Side-chain swaps in a minibinder against a Synechococcus DUF3303 protein

The target, a DUF3303 domain-containing protein from an unclassified Synechococcus: MRFAIKWTWPADADAAYCKAHQEVLVGYIKNGCPSDKSDGFEVLERIHFPLKGGIQFVEAINAAKVYKYLDPWFRKWAVNVEVLTALSDEELVSYEESISP

The starting design, a 94-residue minibinder: HKFKNVTITMDVNTPEYDHTLTTPVKNATLEEVKEKVEGMVFILQQLYLPPELDEEVAKALEEAMKLNDPEEIDKLLKDVFKEYGVKFILEVEN

The predicted pose of the binder on its target:
């Protein structure tokens, strides 16, 4: 299953929070994104919106794997997260054809 | 001298987390391996460990960075992180 993960800094993030969170993100990326791939989970693409947040597209066997990936970021950094189910062009066509003969 | 393949793995098994962190490094000098170990430990501290452990972890890391043998680094950090529910694994292939 494919998901889009959209995240932002919490509304009450101050300059100290923003600096610290950016340092963790930079370190995570420079060290090869060490939790981006696990059993039944993979980050396909990540795009950062400077000073705001980011979006990630992931492939996962289920939503629980997506939640497991996000949990340390949420618990330690309180990032705002929105998880959306995502379809490819082929998946969208297949869905529409299955309900509209 | 360069190590052909190096993998740093940390299996986090705490009451809160069951996660595996892994990063491969290819054609790395000992100094580059040490930099990756430092980076992985930083991620562990910032995402998985309580801040009360920061001083003890920093001290262990400082001692590990004085070593010149990846097997000794592996053994030292394995012994330290075991106490916190983290299995540290440094694998080296020449």
């Amino acid at each position: 299953m494919r998901f889009a993960i959209k995240w932002t800094w919490p509304a009450d993030a101050d300059a100290a929070y923003c600096k610290a969170h950016q340092e963790v993100l930079v370190g995570y990326i420079k060290n090869g994104c060490p939790s981006d791939k696990s059993d039944g989970f993979e980050v396909l693409e990540r795009i950062h919106f400077p000073l705001k947040g980011g979006i990630q597209f992931v492939e996962a066997i289920n939503a629980a794997k997506v939640y497991k990936y996000l949990d340390p970021w949420f618990r330690k950094w309180a990032v705002n997260v929105e998880v959306l189910t995502a379809l490819s062009d082929e998946e969208l066509v297949s869905y529409e054809e299955s309900i509209s003969p | 001298h360069k190590f052909k393949n190096v993998t740093i793995t940390m299996d986090v098994n705490t009451p809160e987390y069951d996660h595996t962190l892994t990063t491969p490094v290819k054609n790395a000098t000992l100094e580059e391996v040490k930099e990756k170990v430092e980076g992985m430990v930083f991620i562990l501290q910032q995402l998985y460990l309580p801040p009360e452990l920061d001083e003890e972890v920093a001290k262990a890391l400082e001692e590990a960075m004085k070593l010149n043998d990846p097997e000794e680094i592996d053994k030292l950090l394995k012994d330290v992180f075991k106490e916190y529910g983290v299995k540290f694994i440094l694998e080296v292939e020449n």

The site was mostly helical, taking in target residues from Glu23 to Asn31 and from Lys68 to Trp77, plus a loop carrying Pro34 and Ser35. The binder met it with its second strand, its first helix and the loop after that helix. All structures and the effects of every swap were computed, not measured.

Round 1 tried Tyr17Trp + Leu47Trp. The binder's Tyr17, on the strand, lay against target Pro72 and Arg75, and its Leu47, on the helix, against target Pro72 and Trp73. The result was a large predicted loss. The variant could not be placed reliably on the target. Two bulky indole rings may have crowded the area around Pro72, though neither can be blamed alone.

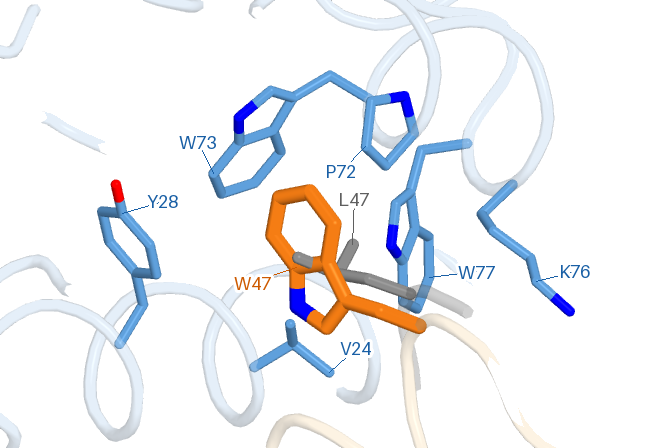
Leu47Trp near target Val24, Pro72 and Trp73, with the old side chain in gray, the new one in orange and target residues in blue. Throughout, dashed lines are the polar contacts of just the one model drawn; the text follows the consensus of the predictions, so the two can differ.

Round 2 made Asp18Pro + Glu35Ile in the starting design. Asp18 had a backbone hydrogen bond to target Lys68, while the binder's Glu35 only grazed target Asn31. Predicted affinity decreased, and the binding geometry became uncertain. Proline lacks a backbone NH and fits poorly in most strands, so it may have disturbed this stretch.

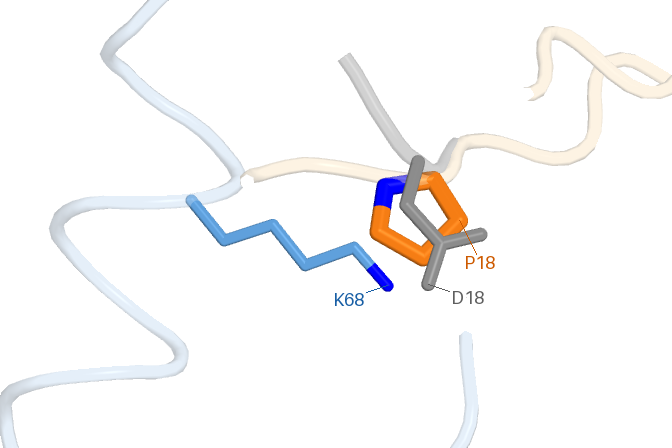
Asp18Pro beside target Lys68.

Round 3 combined Asp18Asn + Leu47Ala, again changing the binder's neighbors of target Lys68 and of target Pro72 and Trp73. The pair was predicted to weaken binding greatly, and no dependable complex emerged. Alanine probably left a hydrophobic patch uncovered, while asparagine removed a negative charge near a lysine.

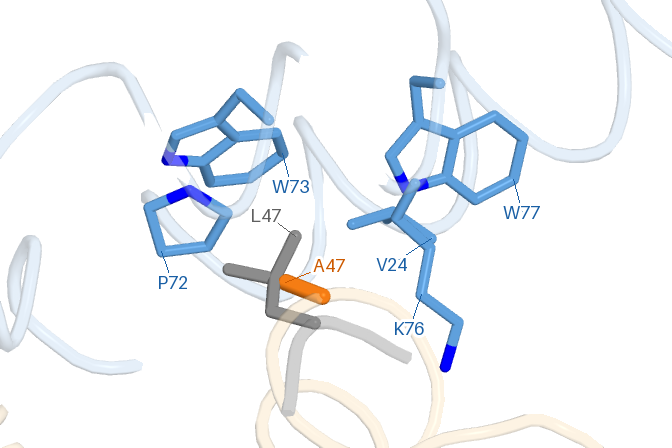
Leu47Ala with target Val24, Pro72 and Trp73.

Round 4 tested Leu21Lys + Gln46Arg. On the strand, Leu21 rested on target Pro34 and Ser35. On the helix, Gln46 leaned on target Val24 and made a backbone hydrogen bond to target Trp77. Predicted affinity was far lower, with no trustworthy arrangement to inspect. A charge against the nonpolar ring of Pro34 could be costly, but the arginine may also have contributed.

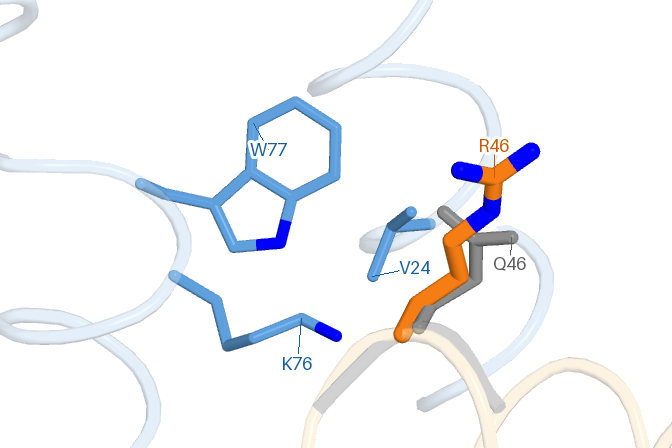
Gln46Arg near target Val24, Lys76 and Trp77.

Round 5 introduced Tyr48Leu + Pro50Glu where the binder's helix ran into its loop. Tyr48 sat against target Pro72, and Pro50 brushed target Lys76. A predicted loss followed, and the variant's position was unresolved. Aromatic rings pair well with proline, and proline itself stiffens a loop, so either swap could have removed something useful.

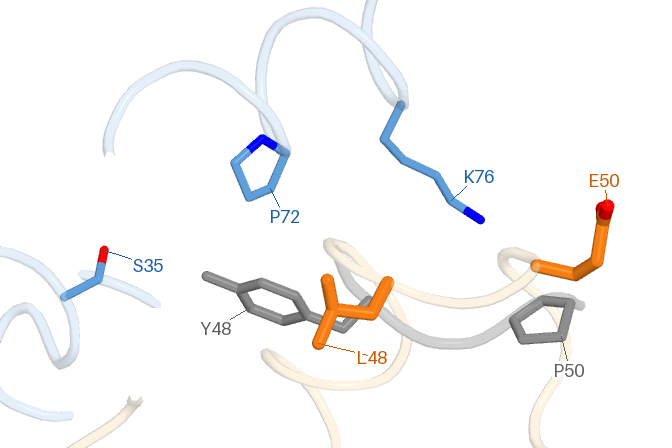
Tyr48Leu + Pro50Glu with target Ser35, Pro72 and Lys76.

Round 6 made Leu47Tyr alone, changing the helix residue that covered target Pro72 and Trp73. This was predicted to impair binding severely, and again no reliable complex formed. Here the effect belonged to one position. Together with the tryptophan and alanine variants, it suggested a spot that needs a nonpolar side chain of about leucine's size and shape.

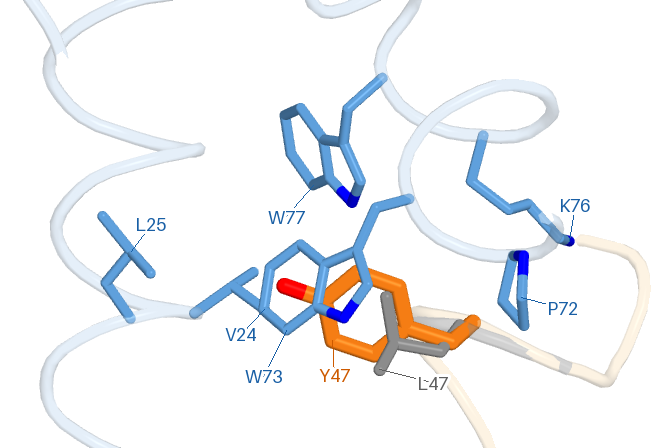
Leu47Tyr, laid onto the earlier design's pose, with target Val24, Pro72 and Trp73.

Round 7 applied Ile43Leu + Gln46Lys to the still unchanged starting design. In the binder's helix, Ile43 touched target Gly27, Tyr28, Asn31 and Pro34, and Gln46 met target Val24 and Trp77. Predicted affinity increased, making this the best design so far. Leu43 kept its contacts except for Asn31, and Lys46 kept both of glutamine's. Leucine generally suits a helix better than isoleucine, which may have helped, but the contacts did not explain the gain or say which swap supplied it.

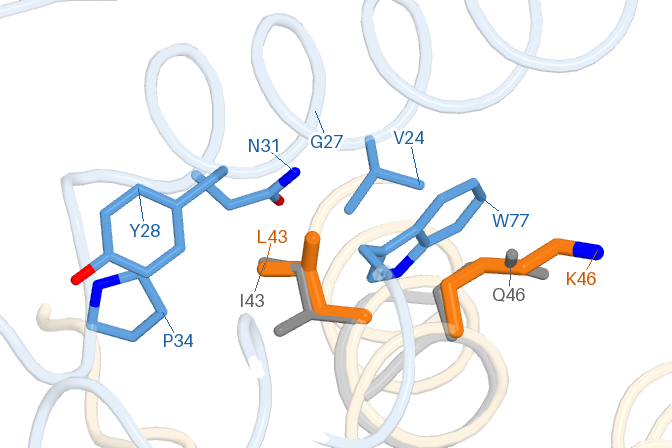
Ile43Leu + Gln46Lys with target Val24, Gly27, Tyr28, Pro34 and Trp77.

Round 8 added Thr22Ile + Pro24Lys on the binder's strand. Thr22 was hydrogen bonded to target Pro34, backbone to backbone, and Pro24 had no lasting contact with the target. The swaps brought a predicted gain, and both were carried forward. Ile22 preserved the hydrogen bond, and Lys24 stayed clear of the target. With those contacts unchanged, one possible explanation is a steadier strand, since isoleucine favors that conformation and proline tends to interrupt it.

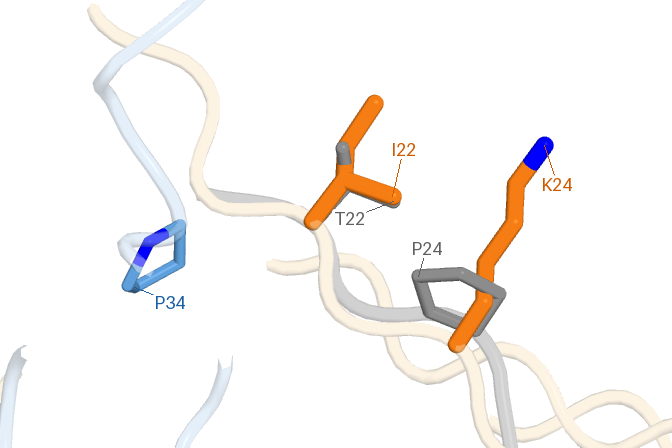
Thr22Ile + Pro24Lys near target Pro34.

Round 9 tried Leu47Phe + Tyr48Thr. In the best design so far, Leu47 touched target Val24, Pro72 and Trp73, and Tyr48 touched target Pro72. Predicted affinity fell sharply. Phe47 kept leucine's partners and also reached target Tyr28, but Thr48 left Pro72 and merely skimmed target Lys76. On the binder's strand, Asp18 and His19 lost their hydrogen bonds to target Lys68. The larger ring, the missing tyrosine or both may have shifted the binder enough to loosen that edge.

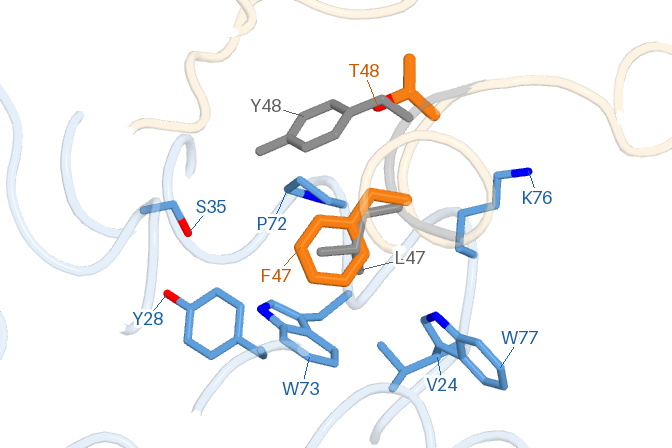
Leu47Phe + Tyr48Thr with target Val24, Tyr28, Pro72, Trp73 and Lys76.

Round 10 paired His19Ser + Leu21Tyr. His19 hydrogen bonded to the backbone of target Lys68 and lay against both that residue and target Pro72, while Leu21 rested on target Pro34. The change was predicted to weaken binding. Tyr21 spread across target Tyr28, Pro34 and Ser35, but Ser19 hardly reached Lys68, and the binder's Asp18 lost its backbone hydrogen bond there too. Serine was perhaps too short to hold the strand in place, although the tyrosine's effect was not tested separately.

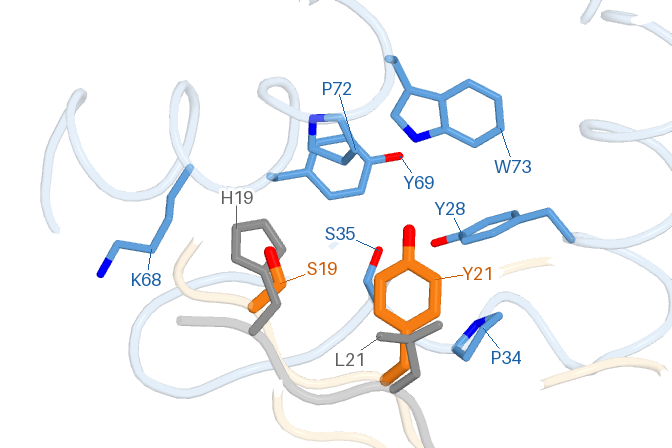
His19Ser + Leu21Tyr with target Tyr28, Pro34, Ser35, Lys68 and Pro72.

Round 11 made His19Asn alone, replacing the same strand histidine that met target Lys68 and Pro72. It was predicted to strengthen binding and gave the new best design so far. Asn19 kept the hydrogen bond to the Lys68 backbone without histidine's packing. The binder's Asp18 gave up its backbone hydrogen bond but formed a salt bridge with Lys68 in this design. A compact amide, still long enough to reach the target's backbone, may have let the strand settle more comfortably.

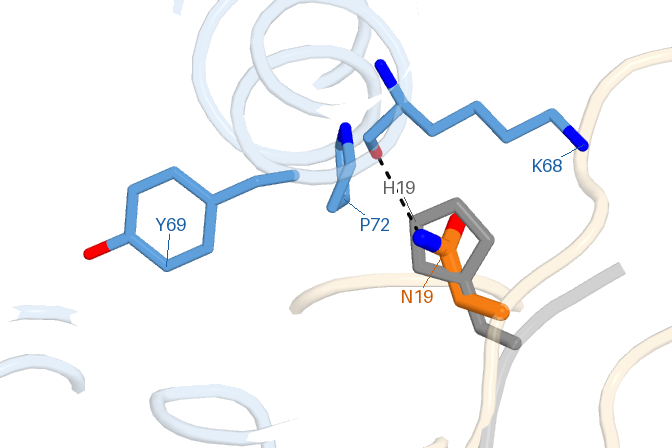
His19Asn with target Lys68, Tyr69 and Pro72.

Round 12 tested Asp18Ser + Leu49Arg. Asp18 held the salt bridge to target Lys68, and Leu49, in the binder's loop, had a backbone hydrogen bond to target Lys76. The outcome was a large predicted loss. Both new residues made only glancing contact with those lysines. Binder Asn19 lost its hydrogen bond and Tyr17 slipped off target Asp71 and Arg75, while new contacts, including a hydrogen bond from Tyr48 to target Ser35, did not compensate. Removing an acid beside one lysine and adding a positive charge beside another plausibly worked against the fit.

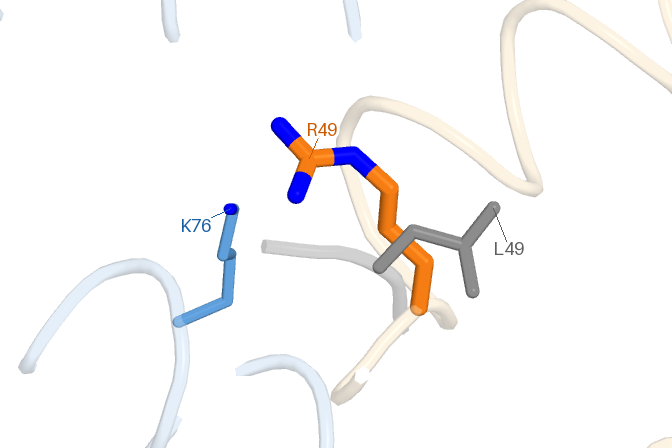
Leu49Arg beside target Lys76.

Round 13 made Asn19Lys, changing the strand residue that hydrogen bonded to the backbone of target Lys68. Predicted affinity was much lower. Lys19 abandoned that bond, lying instead against target Ser35 and hydrogen bonding to target Ser38. Its length, and its positive charge near another lysine, probably turned it away. Like serine, it lacked the bond that histidine and asparagine both made.

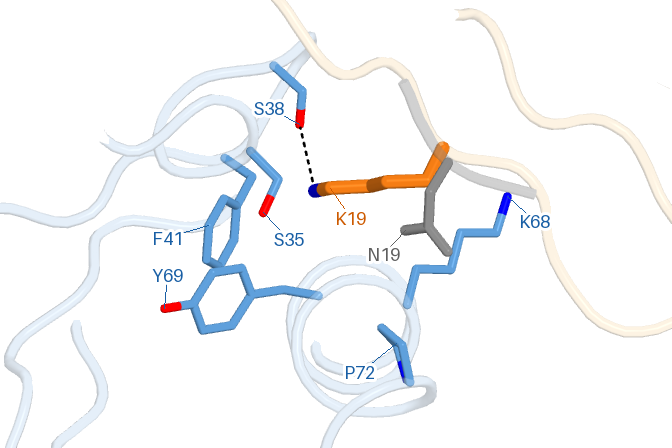
Asn19Lys with target Ser35, Ser38 and Lys68.

Round 14 combined Tyr17Met + Gln45Leu. Tyr17 covered target Asp71, Pro72 and Arg75, and Gln45, on the helix, scarcely met target Lys76. Predicted affinity decreased. Met17 kept Pro72 and Arg75 but not Asp71, and the binder's Leu47 came off Pro72. Leu45 gained a backbone hydrogen bond to Lys76, and Asp18 regained its own to target Lys68. The extra bonds may not have offset the thinner packing left by a flexible chain in place of a flat ring.

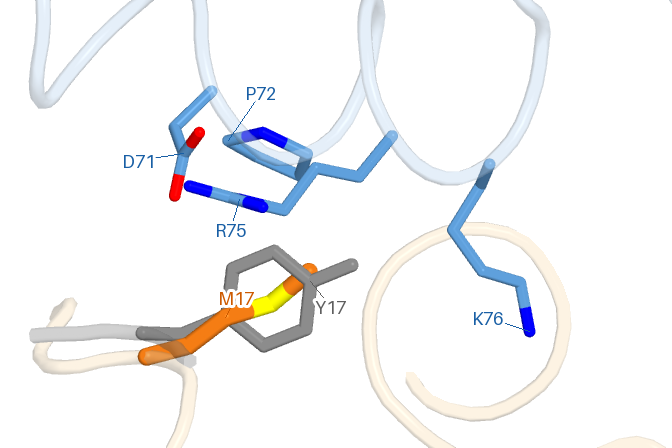
Tyr17Met with target Asp71, Pro72 and Arg75.

Round 15 introduced Met40Val + Leu49Asp. Met40 reached from the helix to target Pro34, and Leu49 bonded through its backbone to target Lys76. The swaps were predicted to impair binding heavily, leaving no credible placement. Valine is shorter than methionine and less suited to a helix. Aspartate might seem a natural partner for Lys76, but both charges tried at position 49 accompanied large predicted losses, hinting that leucine's nonpolar character mattered. Neither charge was tested alone.

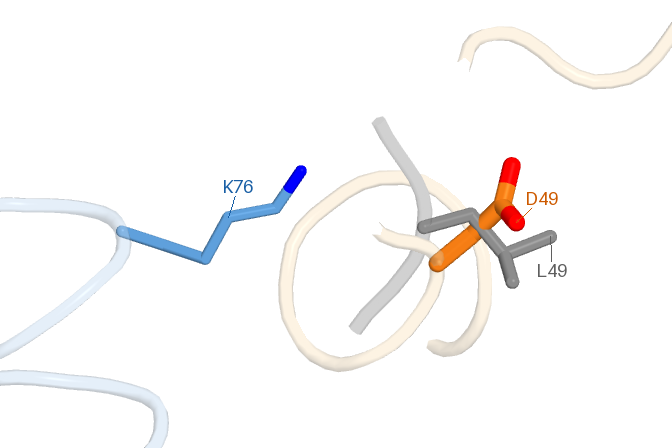
Leu49Asp beside target Lys76.

Round 16 tried Thr20Val + Lys46Thr. On the strand, Thr20 lightly touched target Pro34 and Ser35, while Lys46 lay on target Val24 and made the backbone hydrogen bond to target Trp77. Predicted affinity was lower. Both new residues kept the same contacts, so these offered no explanation. Threonine's weaker preference for helices is one possibility.

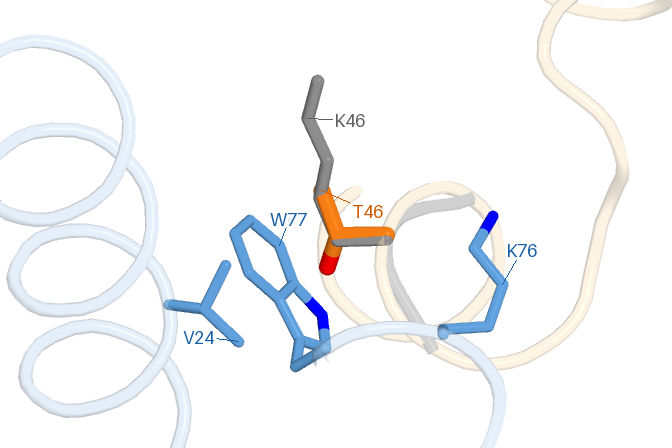
Lys46Thr with target Val24, Lys76 and Trp77.

The best design overall came from round 11 and carried His19Asn + Thr22Ile + Pro24Lys + Ile43Leu + Gln46Lys. Its predicted affinity was far higher than that of the starting design, and its interface was modelled with confidence.

The final sequence: HKFKNVTITMDVNTPEYDNTLITKVKNATLEEVKEKVEGMVFLLQKLYLPPELDEEVAKALEEAMKLNDPEEIDKLLKDVFKEYGVKFILEVEN

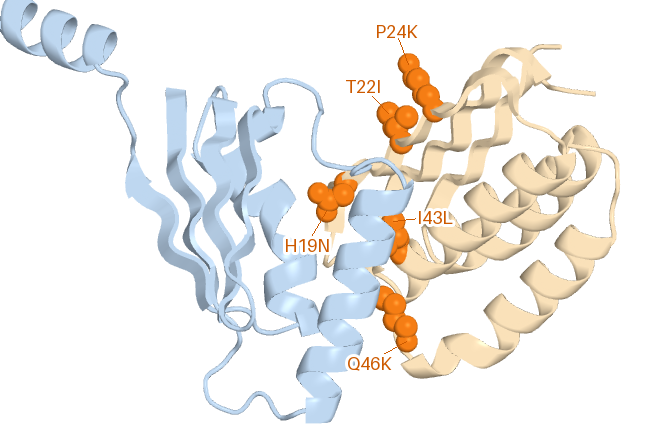
The whole final complex, with the target in pale blue, the binder in pale orange and side chains that differ from the start as orange spheres.

Against this target, the predictions favored a closely fitted, nonpolar face on the binder's helix: Met40 on target Pro34, Phe42 on target Glu23 and Val24, Leu43 on target Gly27, Tyr28 and Pro34, Leu47 on target Val24, Pro72 and Trp73, and Tyr48 on target Pro72. Binder Lys46 and Leu49 supplied backbone hydrogen bonds to target Trp77 and Lys76, and binder Lys36 bonded to the backbone of target Lys30.

Along the strand, they favored tyrosine at 17 over target Asp71, Pro72 and Arg75, an acid at 18 for target Lys68, and a compact hydrogen-bonding side chain at 19, with asparagine the best tried. Leu21 covered the target's loop, while Ile22 and Thr23 bonded to the backbone at target Pro34 and Asn31.

The clearest things to avoid, by these predictions, were tyrosine at 47 and lysine at 19. Paired swaps also argued, less firmly, against other rings or alanine at 47, proline at 18, charges at 21 or 49, and replacing Tyr17 or Tyr48. The predictions favored modest swaps that preserved the packing and the hydrogen bond from position 19 to target Lys68 over swaps that simply added contacts.